Nanobody variants against PqqD

The target is coenzyme PQQ synthesis protein D (PqqD) from Actinomycetes.

Target sequence: MERIEVDLHDRGNAAVLRLPPRRFPGVLIQGDSLSVLREDVELVRAALRAGDLVTAREWADHLGAELDALLGHYVAVLDRDGITLPFVRPPPPPGPTAGPAPDWAGDGG

Starting nanobody, numbered sequentially rather than by an antibody scheme: QLQLVESGGGLVQAGGSMRLSCAASRNIVHYRVGWHRQAPGKQRELVAKISLFITFYADSVKGRFTISRDNTKNTVYLQMNSLKVEDTAVYYCAAIDRRGYTLYWGQGTQVTVSS

Structure prediction before any mutation:
């Protein structure tokens, strides 16, 4: 086991921190959160194998929205701490309207 | 089975703030979690919901309420600022399992906003 000091910019569920000797901070994704993201990809893949393009698009759009939210968090943290982004600032994502993912009203039943 | 326990409700003056907590009996990363409310004589309505990173708010609370989750505590919060008398309701925490579409509800916590 190795122990190191890091620059901690955000402590949340997707912590933002810089590992030396890296120039820019990264995002720490916990293993359980990573498994949910992987599951979203599998839902897209399963729908494509079934020829269900509507469902595949819905899960792809949901996954995209989750990644957009995560990247938005990263950008906000770096902006707050006065750090230049290590990439071209992305355009704003589409509005936070009902994504293709199921919700209470459309719970799949 | 997933159990949800709400806390933090009570009496608050208009313009005040209050934070509700929804403690889950186990890890909730695979769930979508939301806060709903039901005022006397009204239907239960969605107030806010959170998935992994996406949040959603009803128009009536947007800008005043913030939903968040702390996965280390299996807890979802609703921070309510600039409270109005019309926010008076029983607030329920709800979670839906993405894989099985099973919906779980807490027992509710009363929020009363006095003028």
């Amino acid at each position: 086991m190795e122990r190191i000091e890091v620059d901690l910019h955000d402590r949340g569920n997707a912590a933002v921190l810089r590992l030396p000797p890296r120039r820019f901070p990264g995002v720490l994704i916990q293993g359980d959160s990573l498994s949910v993201l992987r599951e979203d990809v599998e839902l897209v893949r399963a729908a494509l194998r079934a020829g269900d393009l509507v469902t595949a698009r819905e899960w792809a759009d949901h996954l995209g929205a989750e990644l957009d939210a995560l990247l938005g968090h990263y950008v906000a943290v770096l902006d707050r701490d006065g750090i230049t982004l290590p990439f071209v600032r992305p355009p704003p994502p589409p509005g936070p309207t009902a994504g293709p993912a199921p919700d209470w009203a459309g719970d799949g039943g | 089975q997933l159990q949800l326990v709400e806390s933090g409700g009570g009496l608050v003056q208009a313009g005040g703030s209050m934070r509700l907590s929804c403690a889950a009996s186990r890890n909730i990363v695979h769930y979508r979690v939301g806060w709903h409310r039901q005022a006397p004589g009204k239907q239960r309505e969605l107030v806010a919901k959170i998935s992994l990173f996406i949040t959603f708010y009803a128009d009536s609370v947007k800008g005043r309420f913030t939903i968040s989750r702390d996965n280390t505590k299996n807890t979802v919060y609703l921070q309510m600022n600039s409270l109005k008398v019309e926010d008076t309701a029983v607030y329920y925490c709800a979670a839906i399992d993405r894989r099985g579409y099973t919906l779980y509800w807490g027992q509710g916590t009363q929020v009363t906003v006095s003028s």

Every structure and binding effect described here comes from prediction, and none has been measured.

1. Q: What does p.Val29His do in the binder's CDR1? A: Predicted affinity falls sharply against the starting design, our first reference. Val29 rests against target Asp32 and Val36, where a larger, polar ring may fit badly, though the mutant cannot be placed reliably.

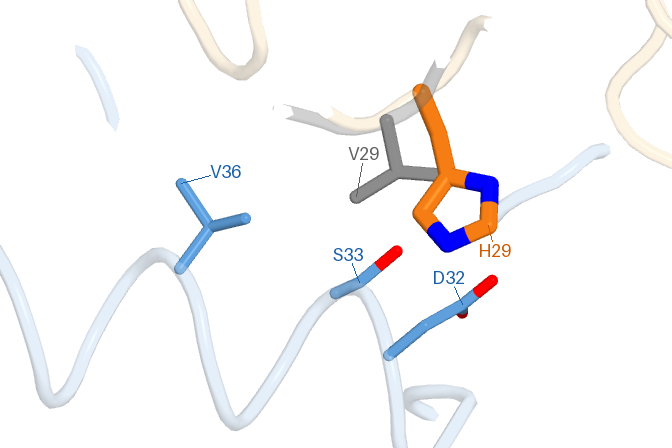
p.Val29His overlaid on the reference pose near Asp32 and Val36, with the old side chain gray, the new one orange and target residues blue. In every panel, a dashed line is a polar contact in that particular model; some don't hold up in repeat predictions, and the text doesn't count them.

2. Q: How does p.Leu52Phe + p.Ile54Phe fare in CDR2? A: It is a far poorer predicted binder. Leu52 nestles against target Ser33, Val36 and Leu37, and Ile54 against Ala65 and Glu66. The rings may crowd these helices, but no dependable model shows this.

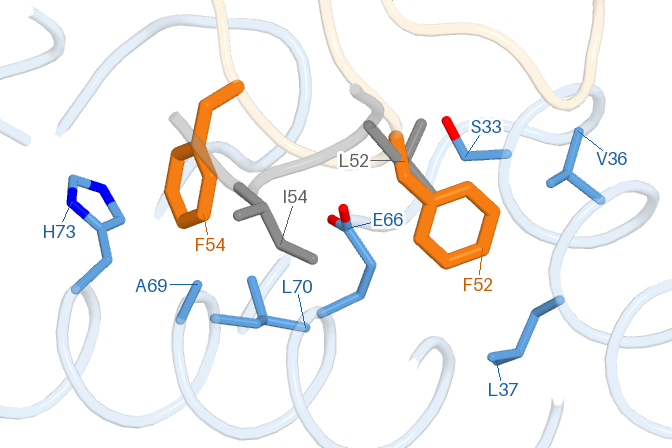
p.Leu52Phe + p.Ile54Phe with target Ser33, Val36, Leu37 and Glu66.

3. Q: What about p.Ile54Arg + p.Ile96Trp? A: The pair is predicted to be neutral, so the reference stays. Arg54 keeps the contact with target Ala65 and the backbone hydrogen bond to Glu66, adding a hydrogen bond to His62. In CDR3, residue 96 trades target Trp104 for Asp103 and Gly109. The effects may be small or may cancel.

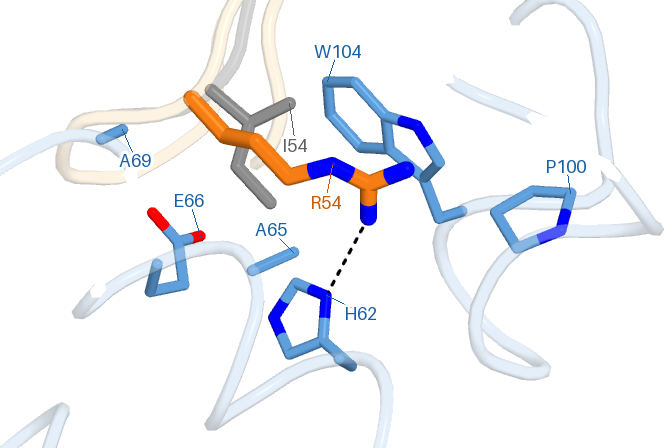
p.Ile54Arg with target His62, Ala65 and Glu66.

4. Q: What follows from p.Lys49Arg + p.Arg98Ala? A: Predicted affinity falls steeply. In the reference, Lys49 in CDR2 forms a salt bridge with target Asp103 and touches Trp104, while Arg98 in CDR3 pairs with target Asp40 and touches Val36. The mutant's placement is uncertain, but alanine cannot form a salt bridge, which plausibly contributes.

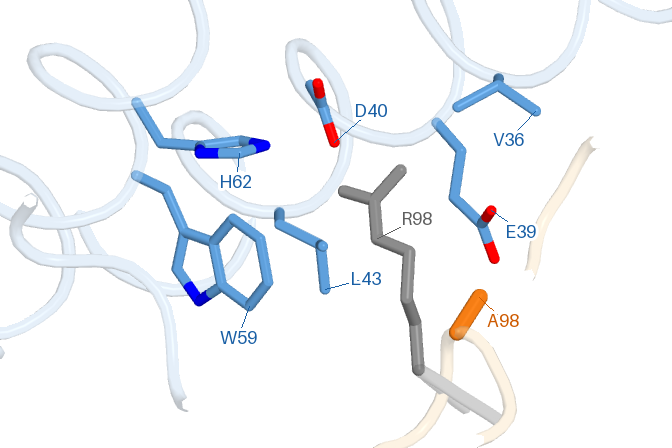
p.Arg98Ala overlaid on the reference pose near target Val36 and Asp40.

5. Q: How does p.Val29Leu + p.Arg32Tyr + p.Phe56Asp compare? A: It underperforms in silico. In the reference CDR1, Val29 meets target Asp32 and Val36, and Arg32 meets target Trp104; Phe56 in CDR2 has no consistent partner. Without a trustworthy mutant structure, these contacts cannot tell us which mutation is costly.

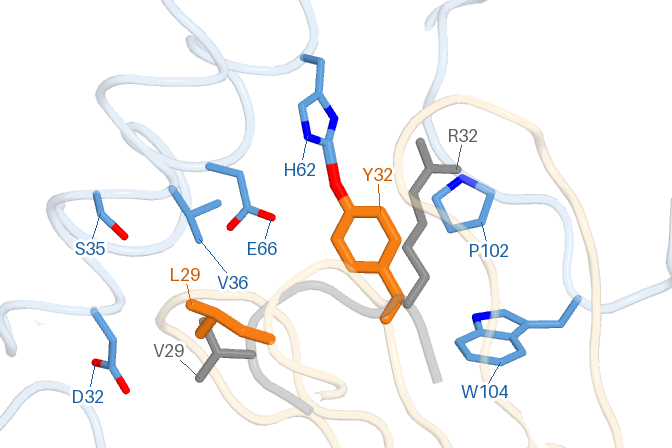
p.Val29Leu + p.Arg32Tyr with target Asp32, Val36 and Trp104.

6. Q: Where does p.Lys49Ile + p.Ile54His land? A: It is predicted to be strongly deleterious, with no clear binding arrangement. Isoleucine cannot reproduce the salt bridge from Lys49 to target Asp103, and histidine may also sit differently against target Ala65 and Glu66.

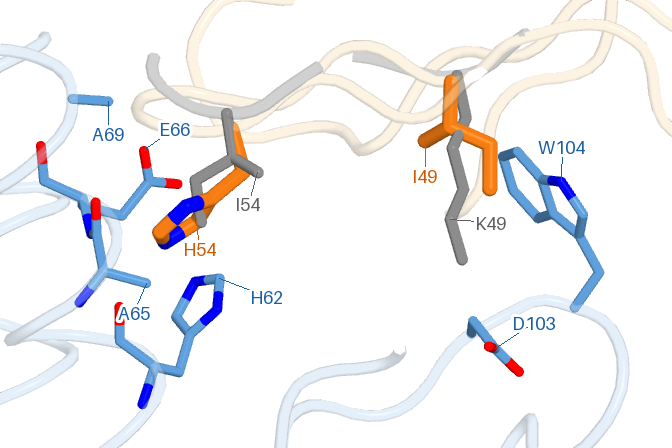
p.Lys49Ile + p.Ile54His overlaid on the reference pose near target Glu66, Asp103 and Trp104.

7. Q: What happens with p.Ser51Gly + p.Ile96Ala? A: Predicted affinity rises, and this mutant becomes the reference. Residue 51 in CDR2 gives up its hydrogen bond to target Glu66, and residue 96 its contact with target Trp104, while binder Arg98 gains a hydrogen bond to target His62. Smaller side chains may let neighbors settle closer, but neither mutation can be credited alone.

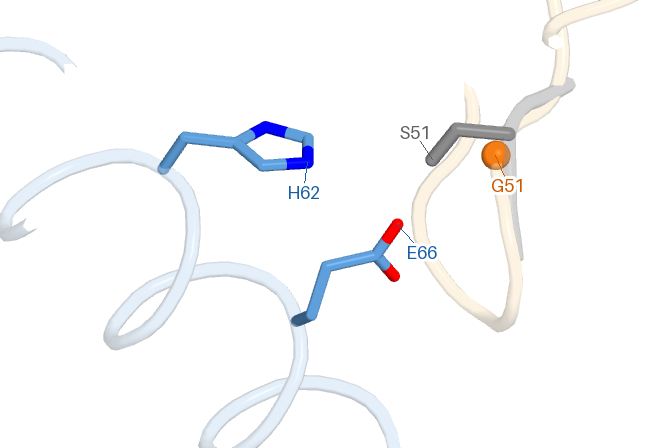
p.Ser51Gly with target His62 and Glu66.

8. Q: And p.Arg32Phe on its own? A: It is predicted to be beneficial and is carried forward. Arg32 only grazes target Pro100, Asp103 and Trp104, whereas Phe32 sits against target Trp59, His62, Pro102 and Trp104. This cluster of rings probably suits an aromatic side chain better than a flexible, charged one. Binder Lys49 also gains a hydrogen bond to the backbone of target Ala98.

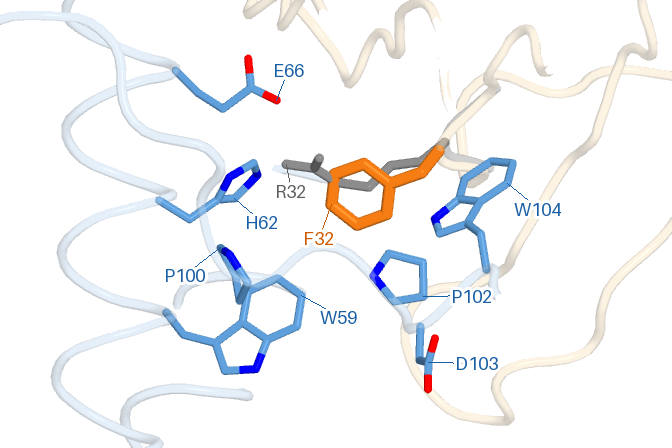
p.Arg32Phe with target Trp59, His62, Pro102 and Trp104.

9. Q: What do you expect from p.His30Arg + p.Ile54Ser + p.Arg99Glu? A: Predicted affinity holds about level, and the reference stays. Residue 30 in CDR1 exchanges contacts with target Ser35 and Val36 for a salt bridge to Glu39. Ser54 adds a hydrogen bond to target Glu66. Residue 99 in CDR3 no longer puts a positive charge near target Arg38, but loses contact with Glu39. Gains and losses may balance.

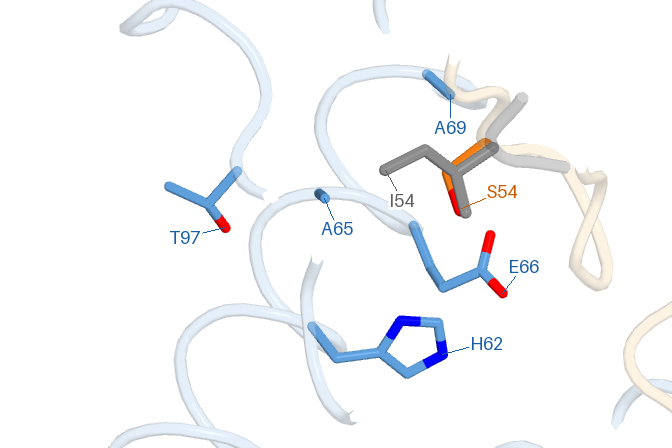
p.Ile54Ser with target Ala65 and Glu66.

10. Q: How does p.Val29Asn + p.Ile54Arg perform? A: It underperforms badly in silico. Asn29 still touches target Asp32 and adds a hydrogen bond to Ser33, while Arg54 preserves the contacts with target Ala65 and Glu66. Elsewhere, binder Lys49 loses its bond to target Ala98, and binder Ala96 its contact with target Pro102. Since Arg54 also appears in neutral mutant 3, suspicion leans toward Asn29.

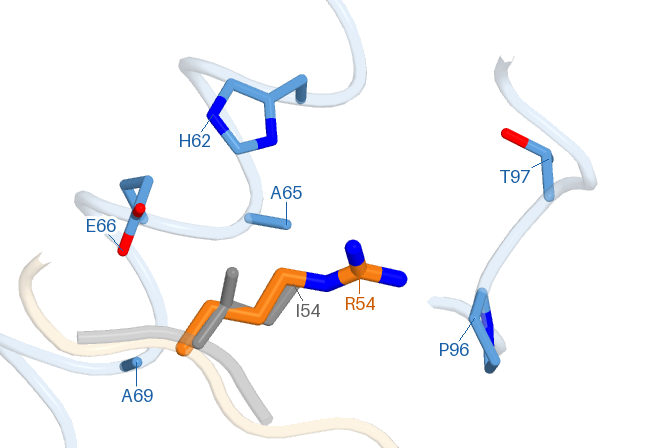
p.Ile54Arg with target Ala65, Glu66 and Thr97.

11. Q: What is the effect of p.Val29Asp alone? A: Predicted affinity falls a long way. Like valine, Asp29 lies against target Asp32, but it brings negative charges together, and repulsion is the likely cost. Binder His30 also loses its hydrogen bond to target Ser35, although binder Phe53 gains contact with target Glu66.

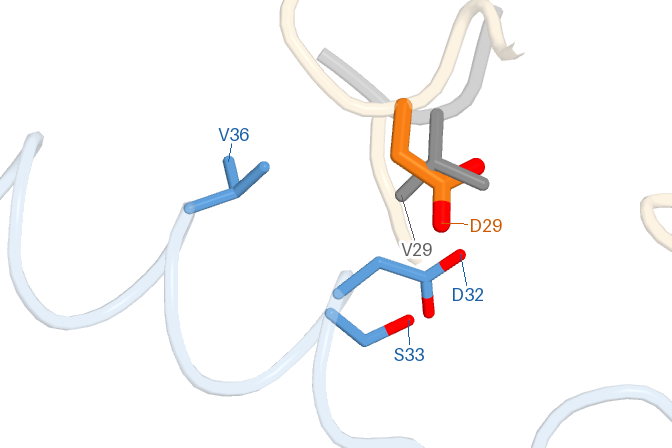
p.Val29Asp with target Asp32, Ser33 and Val36.

12. Q: What comes of p.Gly51Ser + p.Ile54Ser + p.Arg98Lys? A: This is a better predicted binder and becomes the reference. Both serines hydrogen-bond to target Glu66, whose carboxylate is a natural partner for hydroxyls. Lys98 keeps the salt bridge to target Asp40 and the contact with Trp59, and also reaches Leu43. In CDR1, Val29 gains contact with target Val36, while His30 leans on target Ser35 and hydrogen-bonds to Glu39. The mutations' separate contributions are unknown.

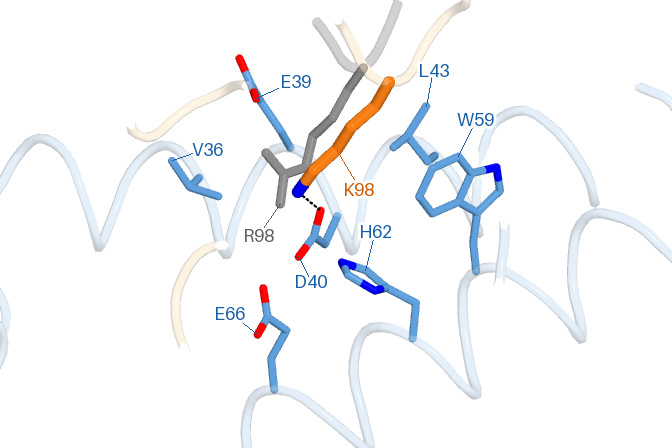
p.Arg98Lys with target Asp40, Leu43 and Trp59.

13. Q: How about p.Leu52His + p.Phe56Asn? A: The pair is predicted to be highly deleterious. His52 gains a hydrogen bond to target Ser33 but loses Leu37. Residue 56 swaps packing against target Thr97 and Ala98 for a hydrogen bond to the Pro96 backbone. Despite some new contacts elsewhere, binder Asn27 and Ser51 lose their bonds to target Asp32 and Glu66, respectively. Polar groups seem a poor substitute for the hydrophobic packing here.

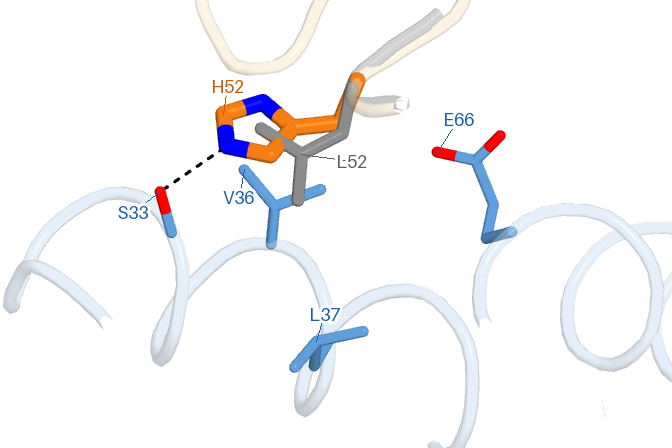
p.Leu52His with target Ser33, Val36 and Leu37.

14. Q: What does p.Leu52Tyr + p.Arg99Gln give? A: A much poorer predicted binder, whose position on the target is unresolved. Tyrosine may be too bulky for leucine's site against target Ser33, Val36 and Leu37, but replacing Arg99, which now lies along target Leu43, could matter too.

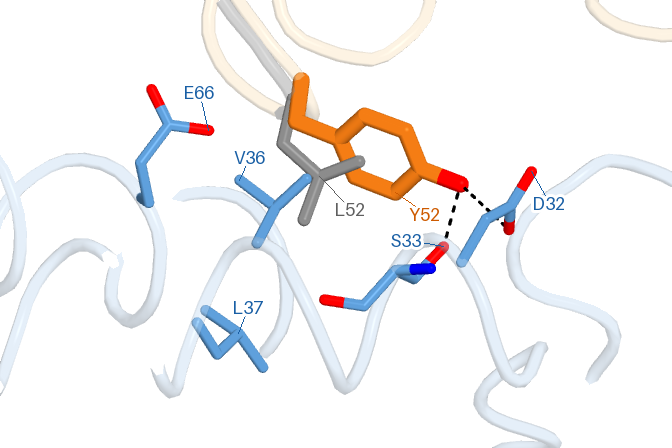
p.Leu52Tyr with target Ser33, Val36 and Leu37.

15. Q: How does p.Lys98Val fare? A: Predicted affinity falls sharply, and no reliable complex emerges. Lysine offers a charged tip to target Asp40 and a long stem to Leu43 and Trp59. Short, uncharged valine presumably cannot fill both roles, consistent with the alanine in mutant 4.

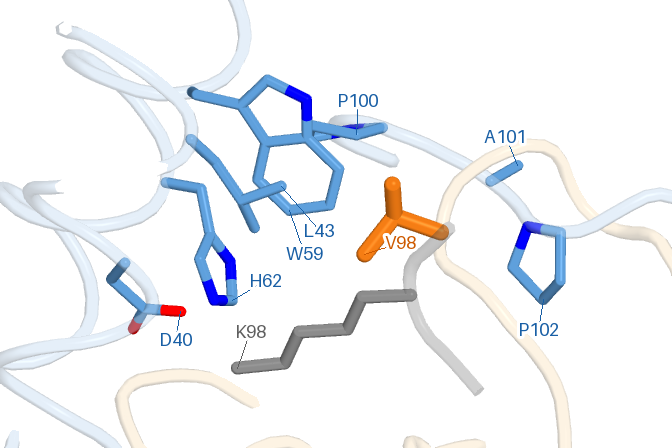
p.Lys98Val overlaid on the reference pose near target Asp40, Leu43 and Trp59.

16. Q: And next door, p.Arg99Thr? A: It underperforms in silico by a wide margin, leaving its binding geometry uncertain. Arg99 touches target Leu43, but that hardly explains so large an effect, since neutral mutant 9, made from an earlier reference, has no lasting contact at this position.

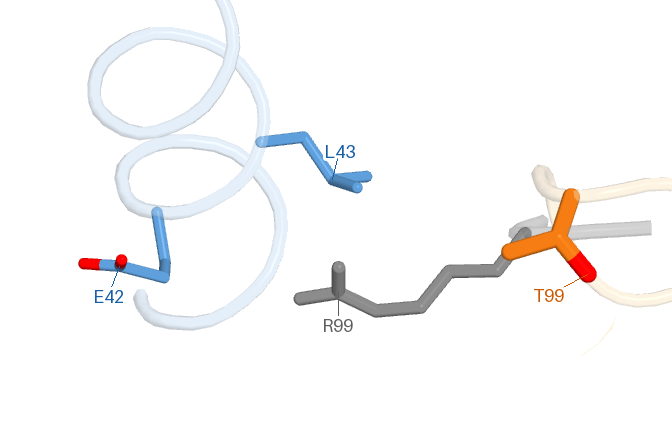
p.Arg99Thr overlaid on the reference pose near target Glu42 and Leu43.

17. Q: What results from p.Ser51Ile + p.Leu52Phe? A: It is predicted to be severely deleterious, and the new contacts cannot be assigned. Isoleucine lacks the hydroxyl that bonds to target Glu66, and phenylalanine may crowd target Val36 and Leu37.

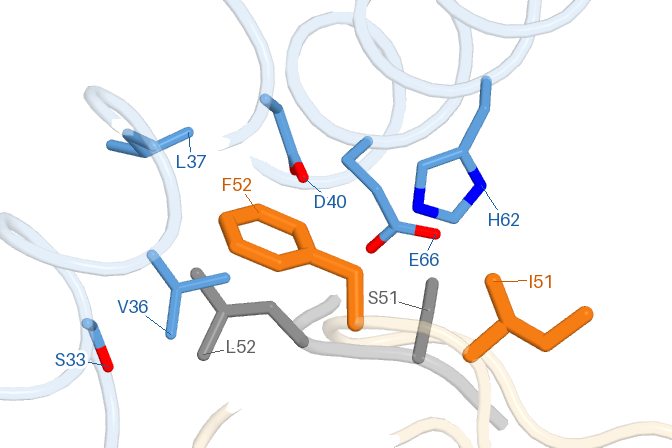
p.Ser51Ile + p.Leu52Phe with target Val36, Leu37 and Glu66.

18. Q: Where does p.Val29Tyr + p.Ser54Gly + p.Phe56His stand? A: It is a far poorer predicted binder, with no settled orientation. Tyrosine may overfill the space by target Asp32 and Val36, glycine has no hydroxyl for target Glu66, and histidine changes the ring facing target Thr97 and Ala98. Any of these could contribute.

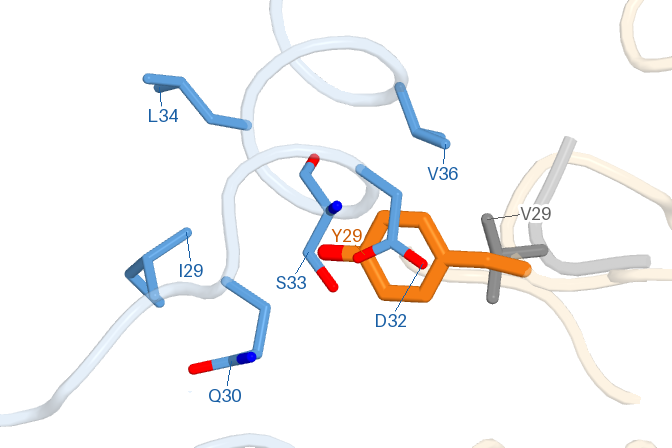
p.Val29Tyr overlaid on the reference pose near target Asp32 and Val36.

The best design is mutant 12, a far better predicted binder than the start, with a confidently modelled interface. It carries p.Arg32Phe + p.Ile54Ser + p.Ile96Ala + p.Arg98Lys, with position 51 back to serine.

Its sequence: QLQLVESGGGLVQAGGSMRLSCAASRNIVHYFVGWHRQAPGKQRELVAKISLFSTFYADSVKGRFTISRDNTKNTVYLQMNSLKVEDTAVYYCAAADKRGYTLYWGQGTQVTVSS

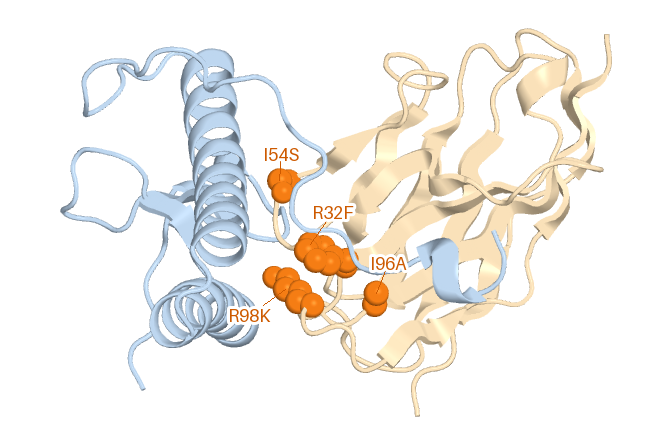
The whole complex, with the target pale blue, the binder pale orange and side chains that differ from the start as orange spheres.

What, then, does this target want? The predictions favor phenylalanine at binder position 32, among target Trp59, His62, Pro102 and Trp104, the only improvement traced to a single mutation. They also favor a long, positive side chain at binder position 98 for target Asp40. In the best design, binder Ser51 and Ser54 offer hydroxyls to target Glu66, while binder Lys49 and a small Ala96 help surround target Trp104, though these positions are varied only in combinations.

Along the target helix holding Asp32 to Leu37, the predictions favor the binder's aliphatic Val29 and Leu52. They argue against an acid at binder position 29, valine at 98 and threonine at 99 and, less directly, against larger or polar residues at 29 and rings at 52. An added hydrogen bond does not ensure higher predicted affinity, especially when hydrophobic packing is given up for it.